The target is a DUF4174 domain-containing protein from Rhizobium album, or possibly one domain of it.

Target sequence: MLKSLVTEILGSPVAPQPAAEGLQPFRGLNRVLLIFSDRDNAAAARQENLVLAERDGLAERDMIVLRIRGSAVQPLFGSPPPLDAERLRRDMDVVDGEFCTVLVAKDGTSKLRGGKPVSAGEIFALIDAMLDQEAAALSGAGMKR

Starting minibinder: SLEQELRALQRELKYAKEMLAEAQERLRKARAEGASEEEIEEIEEEVEAQKEIIEEIKREIAEVKRKIAEAQ

Modelled complex:
Amino acid sequence: MLKSLVTEILGSPVAPQPAAEGLQPFRGLNRVLLIFSDRDNAAAARQENLVLAERDGLAERDMIVLRIRGSAVQPLFGSPPPLDAERLRRDMDVVDGEFCTVLVAKDGTSKLRGGKPVSAGEIFALIDAMLDQEAAALSGAGMKR
Amino acid sequence: SLEQELRALQRELKYAKEMLAEAQERLRKARAEGASEEEIEEIEEEVEAQKEIIEEIKREIAEVKRKIAEAQ
């Protein structure tokens, strides 16, 4: 399921990327969902509906939700400092005017990238599976923290 | 499953209809209170976006229902 979701959304596995410089304030603190708005805003608005209906789940996972449209970064969930839309587009290799949703982990790397809206349940399942995998790896490797 | 997909779309449709109604009420209040032209335009844009979302979801529901009927 998680492997299928990543493959379907991106058309290929999520490539490792450098830590997003435009999201430095969130390192170690928040997961960030970036919603890059399409030209007519319909796909972005749908993505917003899907995730903002699940605010408790967003809070439980330390999430910030941002809409990037033109030169503006609009916080939809959370209270971030001012951010640079063009930097975020460069960080994520996103063309202005095309819809893209990106989940950025606390280490600043992207873990999900989609050209169509993604349900909150799918986003949460991905986060939870990564946390379970990290916990299992720590127990199985004998490395405790 | 197709049935789980249909239920998810139906929940999404209900939410989008609620968002449309909320945006339409905000628009009515903003006009009555003499809000700026920019504020009015932003709310009008949201109303249109929700209408488009609703139509898109309806098309997706029809497609899933067709697939369910074909499987029967």

All structures and binding outcomes here are computed predictions, not measurements.

Round 1 tries A16Y/E52R/I57Y on the binder. A16 on helix 1 grazes the target's N49, while E52 and I57 on helix 2 just reach its A42 and R46. What happens when these light contacts get larger side chains?

Result: Predicted binding is much weaker, and the binder has no reliable placement on the target. The tyrosines may crowd the interface, or the arginine may bring an unwelcome charge, but their effects cannot be separated.

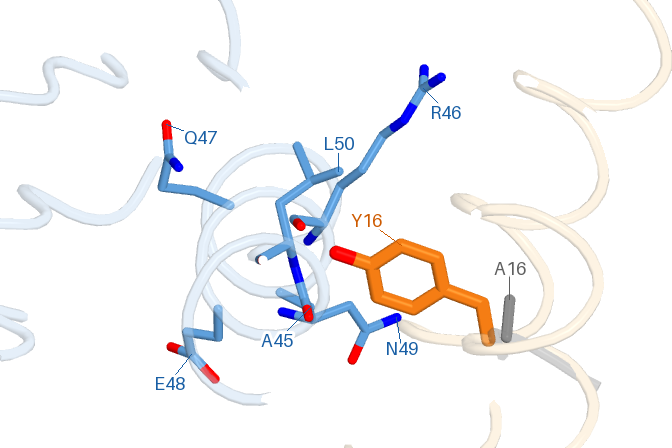
A16Y overlaid on the earlier pose near target residues A45 to L50, with the old side chain gray, the new one orange and the target's residues blue. In every panel, a dashed line is a polar contact in that particular model; the text counts only contacts that most of the models share.

Round 2 makes Y15H/E45Y/I53Q. The binder's Y15 rests on the target's N49 and A53, its E45 forms a salt bridge with target R69, and its I53 lies against target A45 and R46. Can different chemistry serve in these places?

Result: The modelled interface deteriorates sharply, leaving no trustworthy pose. Giving up nonpolar packing and a charge pair together is a plausible cause, though no single swap can be blamed.

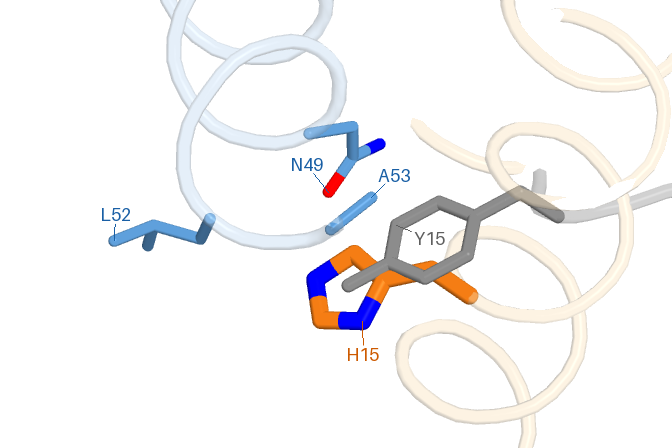
Y15H beside the target's N49, L52 and A53.

Round 3 is E12R/A16R, both on helix 1. Binder E12 lies against the target's R46 and L50 and forms a salt bridge with R46; A16 only brushes target N49. How does this patch receive arginines?

Result: Predicted affinity falls steeply, and where the binder sits becomes uncertain. An attraction to target R46 has probably turned into repulsion, and the bulk at binder position 16 may add to the cost.

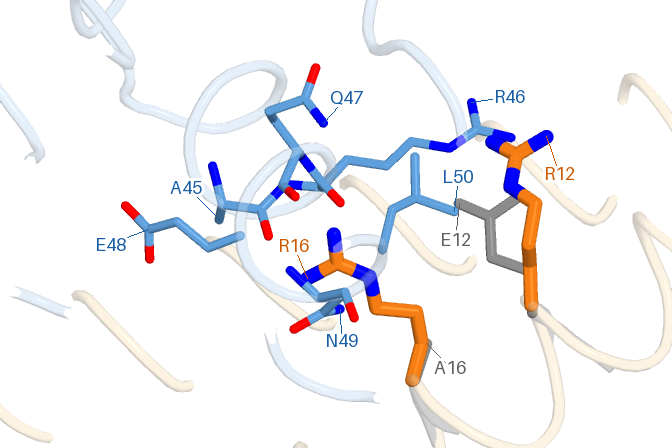
E12R/A16R overlaid on the earlier pose, near target residues A45 to L50.

Round 4 tests E60M alone. E60, on the binder's helix 2, also forms a salt bridge with target R46. Can an uncharged side chain of similar length stand in?

Result: The swap is predicted to be very harmful, and no dependable pose emerges. Methionine cannot pair with arginine's charge, which suggests that the starting design leans on this salt bridge.

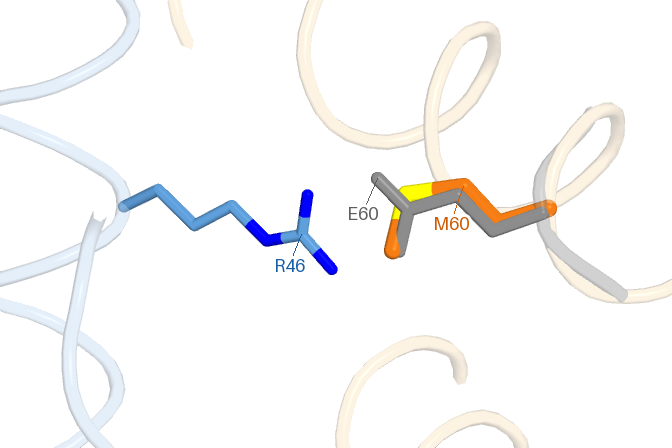
E60M overlaid on the earlier pose, with the target's R46.

Round 5 makes E45N, replacing the binder glutamate that pairs with target R69. What does a shorter, neutral amide do here?

Result: Predicted binding is weaker. N45 hydrogen bonds to the target's D40 and the backbone of its R39, and binder A49 now leans on target A42, but binder E12 loses its packing against R46. The new contacts apparently do not repay the losses, which include a negative charge near the target's arginines.

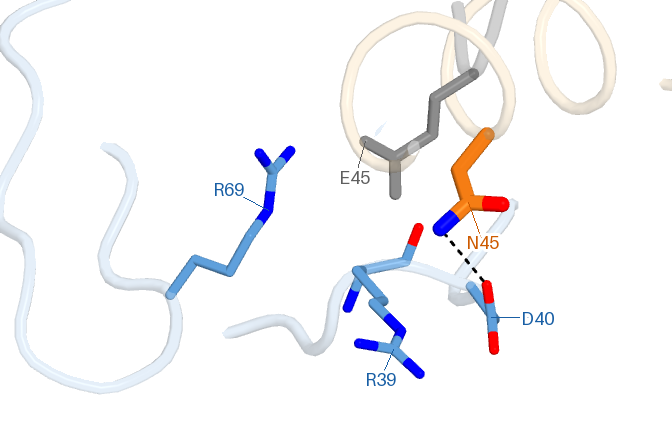
E45N with the target's R39, D40 and R69.

Round 6 brings R28K/I57V/K67A. The binder's R28 on helix 1 and K67 on helix 2 have no lasting contact with the target, and I57 only skims target R46. Do changes this peripheral register?

Result: The modelled interface improves, and this becomes the best design so far, with all three swaps carried forward. K28 and A67 remain out of steady contact, and V57 skims R46 as isoleucine did. The contacts neither explain the gain nor show which swap supplies it.

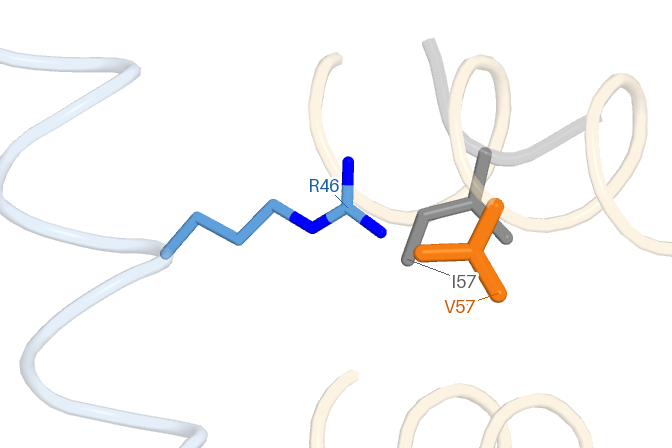
I57V next to the target's R46.

Round 7 adds L9K to the best design so far. L9, on the binder's helix 1, makes glancing contact with target R46. What comes of placing a lysine there?

Result: Predicted affinity rises, and K9 is kept. The lysine sits near R46, a like charge, so that contact is an unlikely source of the gain. Elsewhere, binder R11 gains packing and a salt bridge with target E54, and binder Y15 reaches target L52, while E12 stops packing against R46 but keeps its salt bridge. Helix 1 may have settled into a slightly better position.

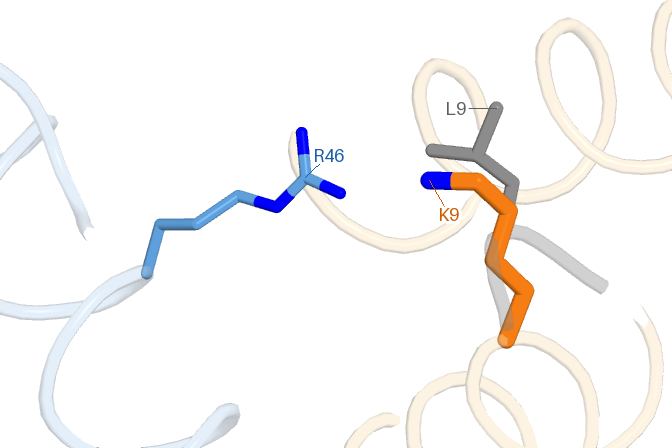
L9K next to the target's R46.

Round 8 tries K29Q. K29 lies on the binder's helix 1, without persistent contact with the target. Does removing its charge matter?

Result: The swap is predicted to be harmless, but it brings no gain and is not kept. Q29 also stays clear of the target, which probably explains the indifference.

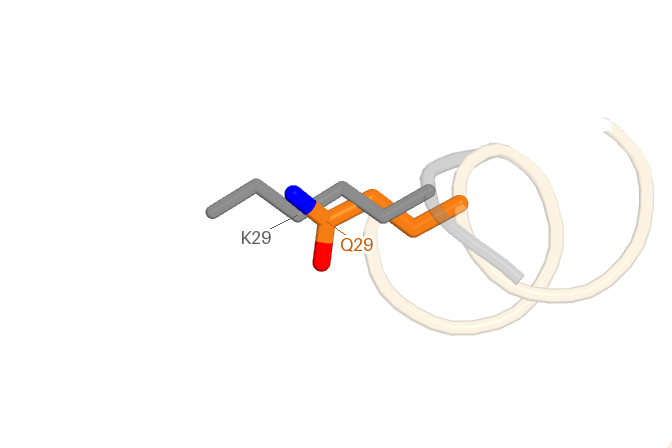
K29Q, with no target residue near enough to be drawn.

Round 9 returns to the binder glutamate that pairs with target R69, this time with E45D. What if the charge stays and the side chain shortens?

Result: Predicted binding is essentially unchanged, and E45 stays. D45 makes no salt bridge with R69 and only grazes target D40, so that bridge seems dispensable. Since asparagine fares worse, negative charge may count for more than a particular partner, although the two swaps are made in different designs.

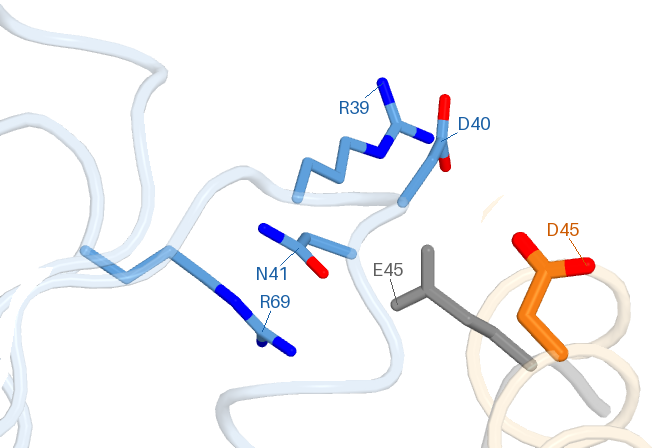
E45D with the target's R39, D40, N41 and R69.

Round 10 applies the same shortening as E60D, where the binder's glutamate pairs with target R46. Is aspartate interchangeable with it here?

Result: The predicted effect is negative. D60 still forms the salt bridge, and binder E56 gains packing against R46, so the contacts offer no obvious explanation. Perhaps the shorter side chain holds the arginine in a less favorable geometry.

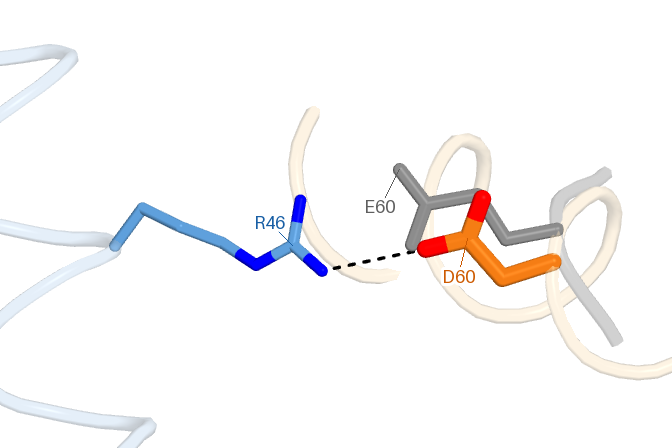
E60D with the target's R46.

Round 11 combines A49Q/E60R on helix 2. The binder's A49 just reaches target A45, and E60 has its salt bridge to target R46. How does a larger polar residue fare alongside a charge reversal?

Result: Predicted affinity holds about level, and neither swap is adopted. Q49 hydrogen bonds to the backbone of target D40, while R60 makes no stable contact. Binder E52 picks up a salt bridge with R46, E12 loses its own, and K9 is no longer close to that arginine. The new bonds may offset the lost ones, so E60 appears replaceable in some settings.

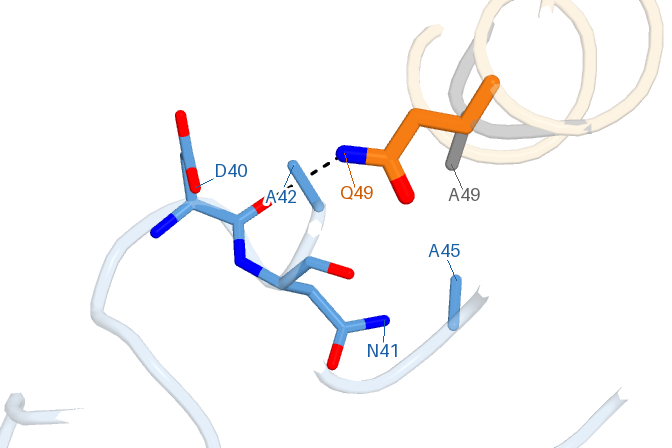
A49Q near the target's D40, N41, A42 and A45.

Round 12 makes E12D. In the best design so far, binder E12 pairs with target R46 and lies against target L50. How much does its length matter?

Result: The modelled interface deteriorates badly. D12 keeps the salt bridge but loses the L50 contact, and binder K9 is no longer near R46. Glutamate's extra methylene probably lets it cover the leucine while its tip meets the arginine; charge alone seems insufficient.

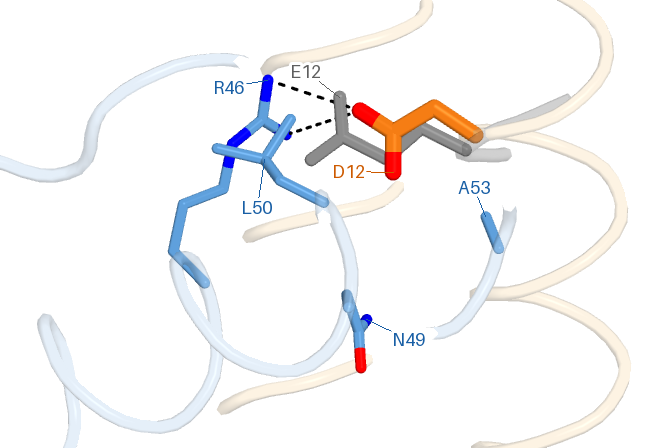
E12D among the target's R46, N49, L50 and A53.

Round 13 tests I53Q/E56Y on helix 2. Binder I53 rests on the target's A45 and R46, and E56 forms a salt bridge with R46. What if the former turns polar and the latter aromatic?

Result: Predicted binding is far weaker. Q53 now lies against target N49 and hydrogen bonds to it, while Y56 leans on R46. These contacts seem a poor exchange for a nonpolar fit and a charge pair, though neither swap is tested alone.

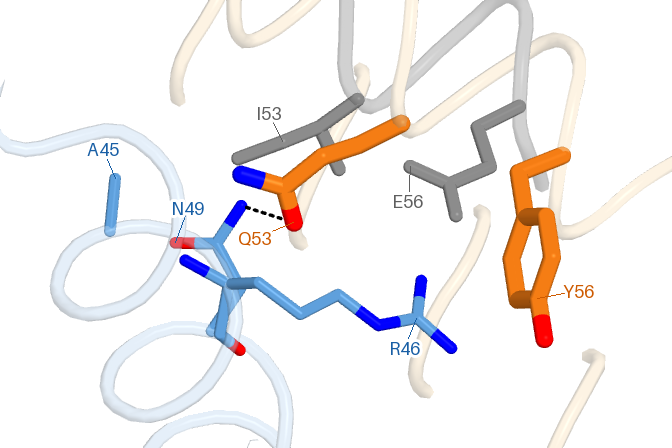
I53Q/E56Y with the target's A45, R46 and N49.

Round 14 introduces E37K/A49I, also on helix 2. Binder E37 has no regular contact with the target, and A49 lightly brushes target A45. What do a distant charge reversal and a branched hydrophobic residue bring?

Result: The pair is predicted to be helpful, and both swaps join the best design so far. I49 nestles against N41 in a target loop, while K37 remains out of steady contact. Filling space beside that loop is the likelier reason, but a contribution from K37 cannot be excluded.

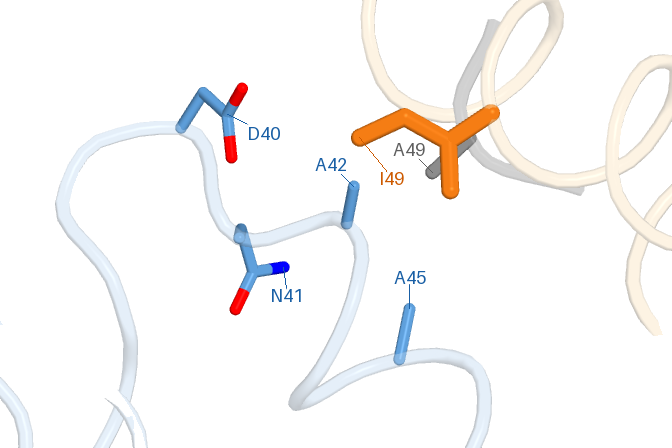
A49I near the target's D40, N41, A42 and A45.

Round 15 is A16I/I53R/V57L. The binder's A16 and V57 sit at the fringes of target N49 and R46 respectively, and I53 lies on target A45 and R46. Is there room for larger residues at all three?

Result: Predicted affinity drops sharply, and the model finds no convincing pose. R53 would put a positive charge where isoleucine meets R46, and the other swaps may cause crowding. Any of them could be responsible.

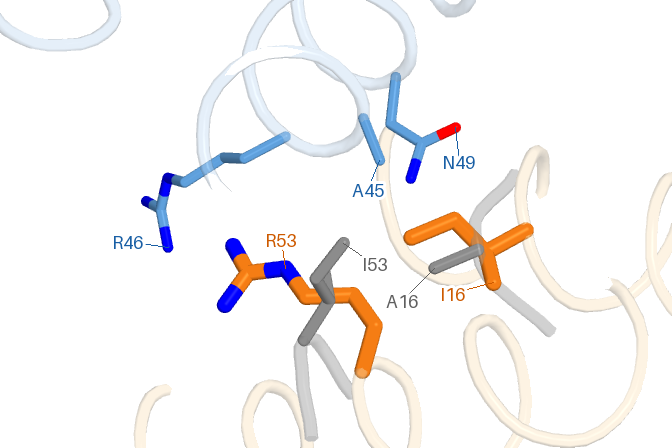
I53R and A16I with the target's A45, R46 and N49.

Round 16 makes E12F/I49L/E60A. Binder E12 and E60 both pair with target R46, E12 also touches target L50, and I49 rests on target N41. Can nonpolar side chains do all this work?

Result: The predicted effect is strongly negative, with no reliable placement of the binder. Stripping acidic partners from R46 is the likeliest cause, although the role of I49L is unresolved.

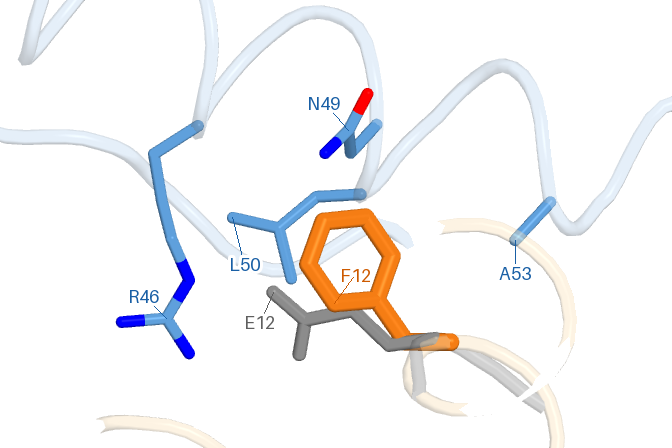
E12F overlaid on the earlier pose, among the target's R46, N49, L50 and A53.

Round 17 isolates E12F, changing only the binder glutamate that spans target R46 and L50. What does the aromatic ring do by itself?

Result: Predicted binding is much weaker. F12 lies against the target's R46, N49 and L50 but cannot form a salt bridge. Taken with E12D, this suggests that the position needs both negative charge and reach.

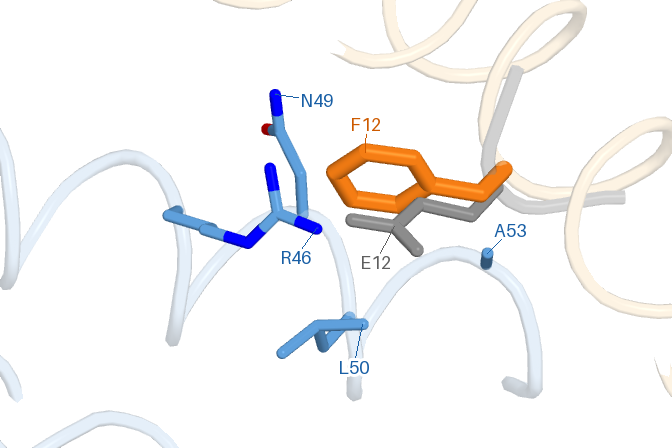
E12F among the target's R46, N49, L50 and A53.

The best design overall comes from round 14 and carries L9K/R28K/E37K/A49I/I57V/K67A. Its predicted binding is far stronger than that of the starting design, and its interface is modelled with confidence.

Final sequence: SLEQELRAKQRELKYAKEMLAEAQERLKKARAEGASKEEIEEIEEEVEIQKEIIEEVKREIAEVKRAIAEAQ

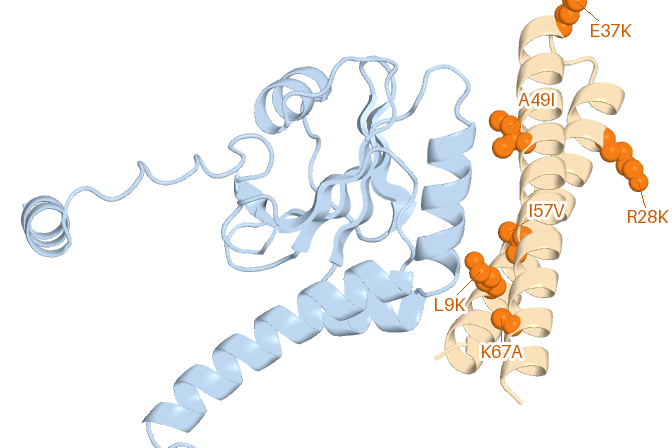
The whole final complex, with the target pale blue, the binder pale orange and the side chains that differ from the start as orange spheres.

The predictions favor a binder that surrounds the target's R46 with glutamates, at binder positions 12, 56 and 60. E12 has the clearest support, probably because it also reaches target L50. E60 does better than aspartate or methionine, though it can be lost in a design where other bonds form. The evidence for E56 comes only from a combined swap.

Around that charged center, the favored design packs against the target's helix and neighboring loop. Binder Y15 covers target N49, L52 and A53, binder I53 covers target A45 and R46, and binder I49 rests on target N41. These positions appear to suit an aromatic ring and branched hydrophobic side chains, though none is tested alone. Binder Q50 hydrogen bonds to target N49 throughout the move from starting to final design, and binder R11 pairs with target E54, a contact that arrives with the favorable L9K. At binder position 45, either acid serves.

The predictions argue against shortening E12 or E60, or replacing either with a nonpolar residue. More tentatively, they discourage polar or charged residues at binder position 53 and added bulk at 16 and 57, changes seen only in combinations that fare very poorly in the model.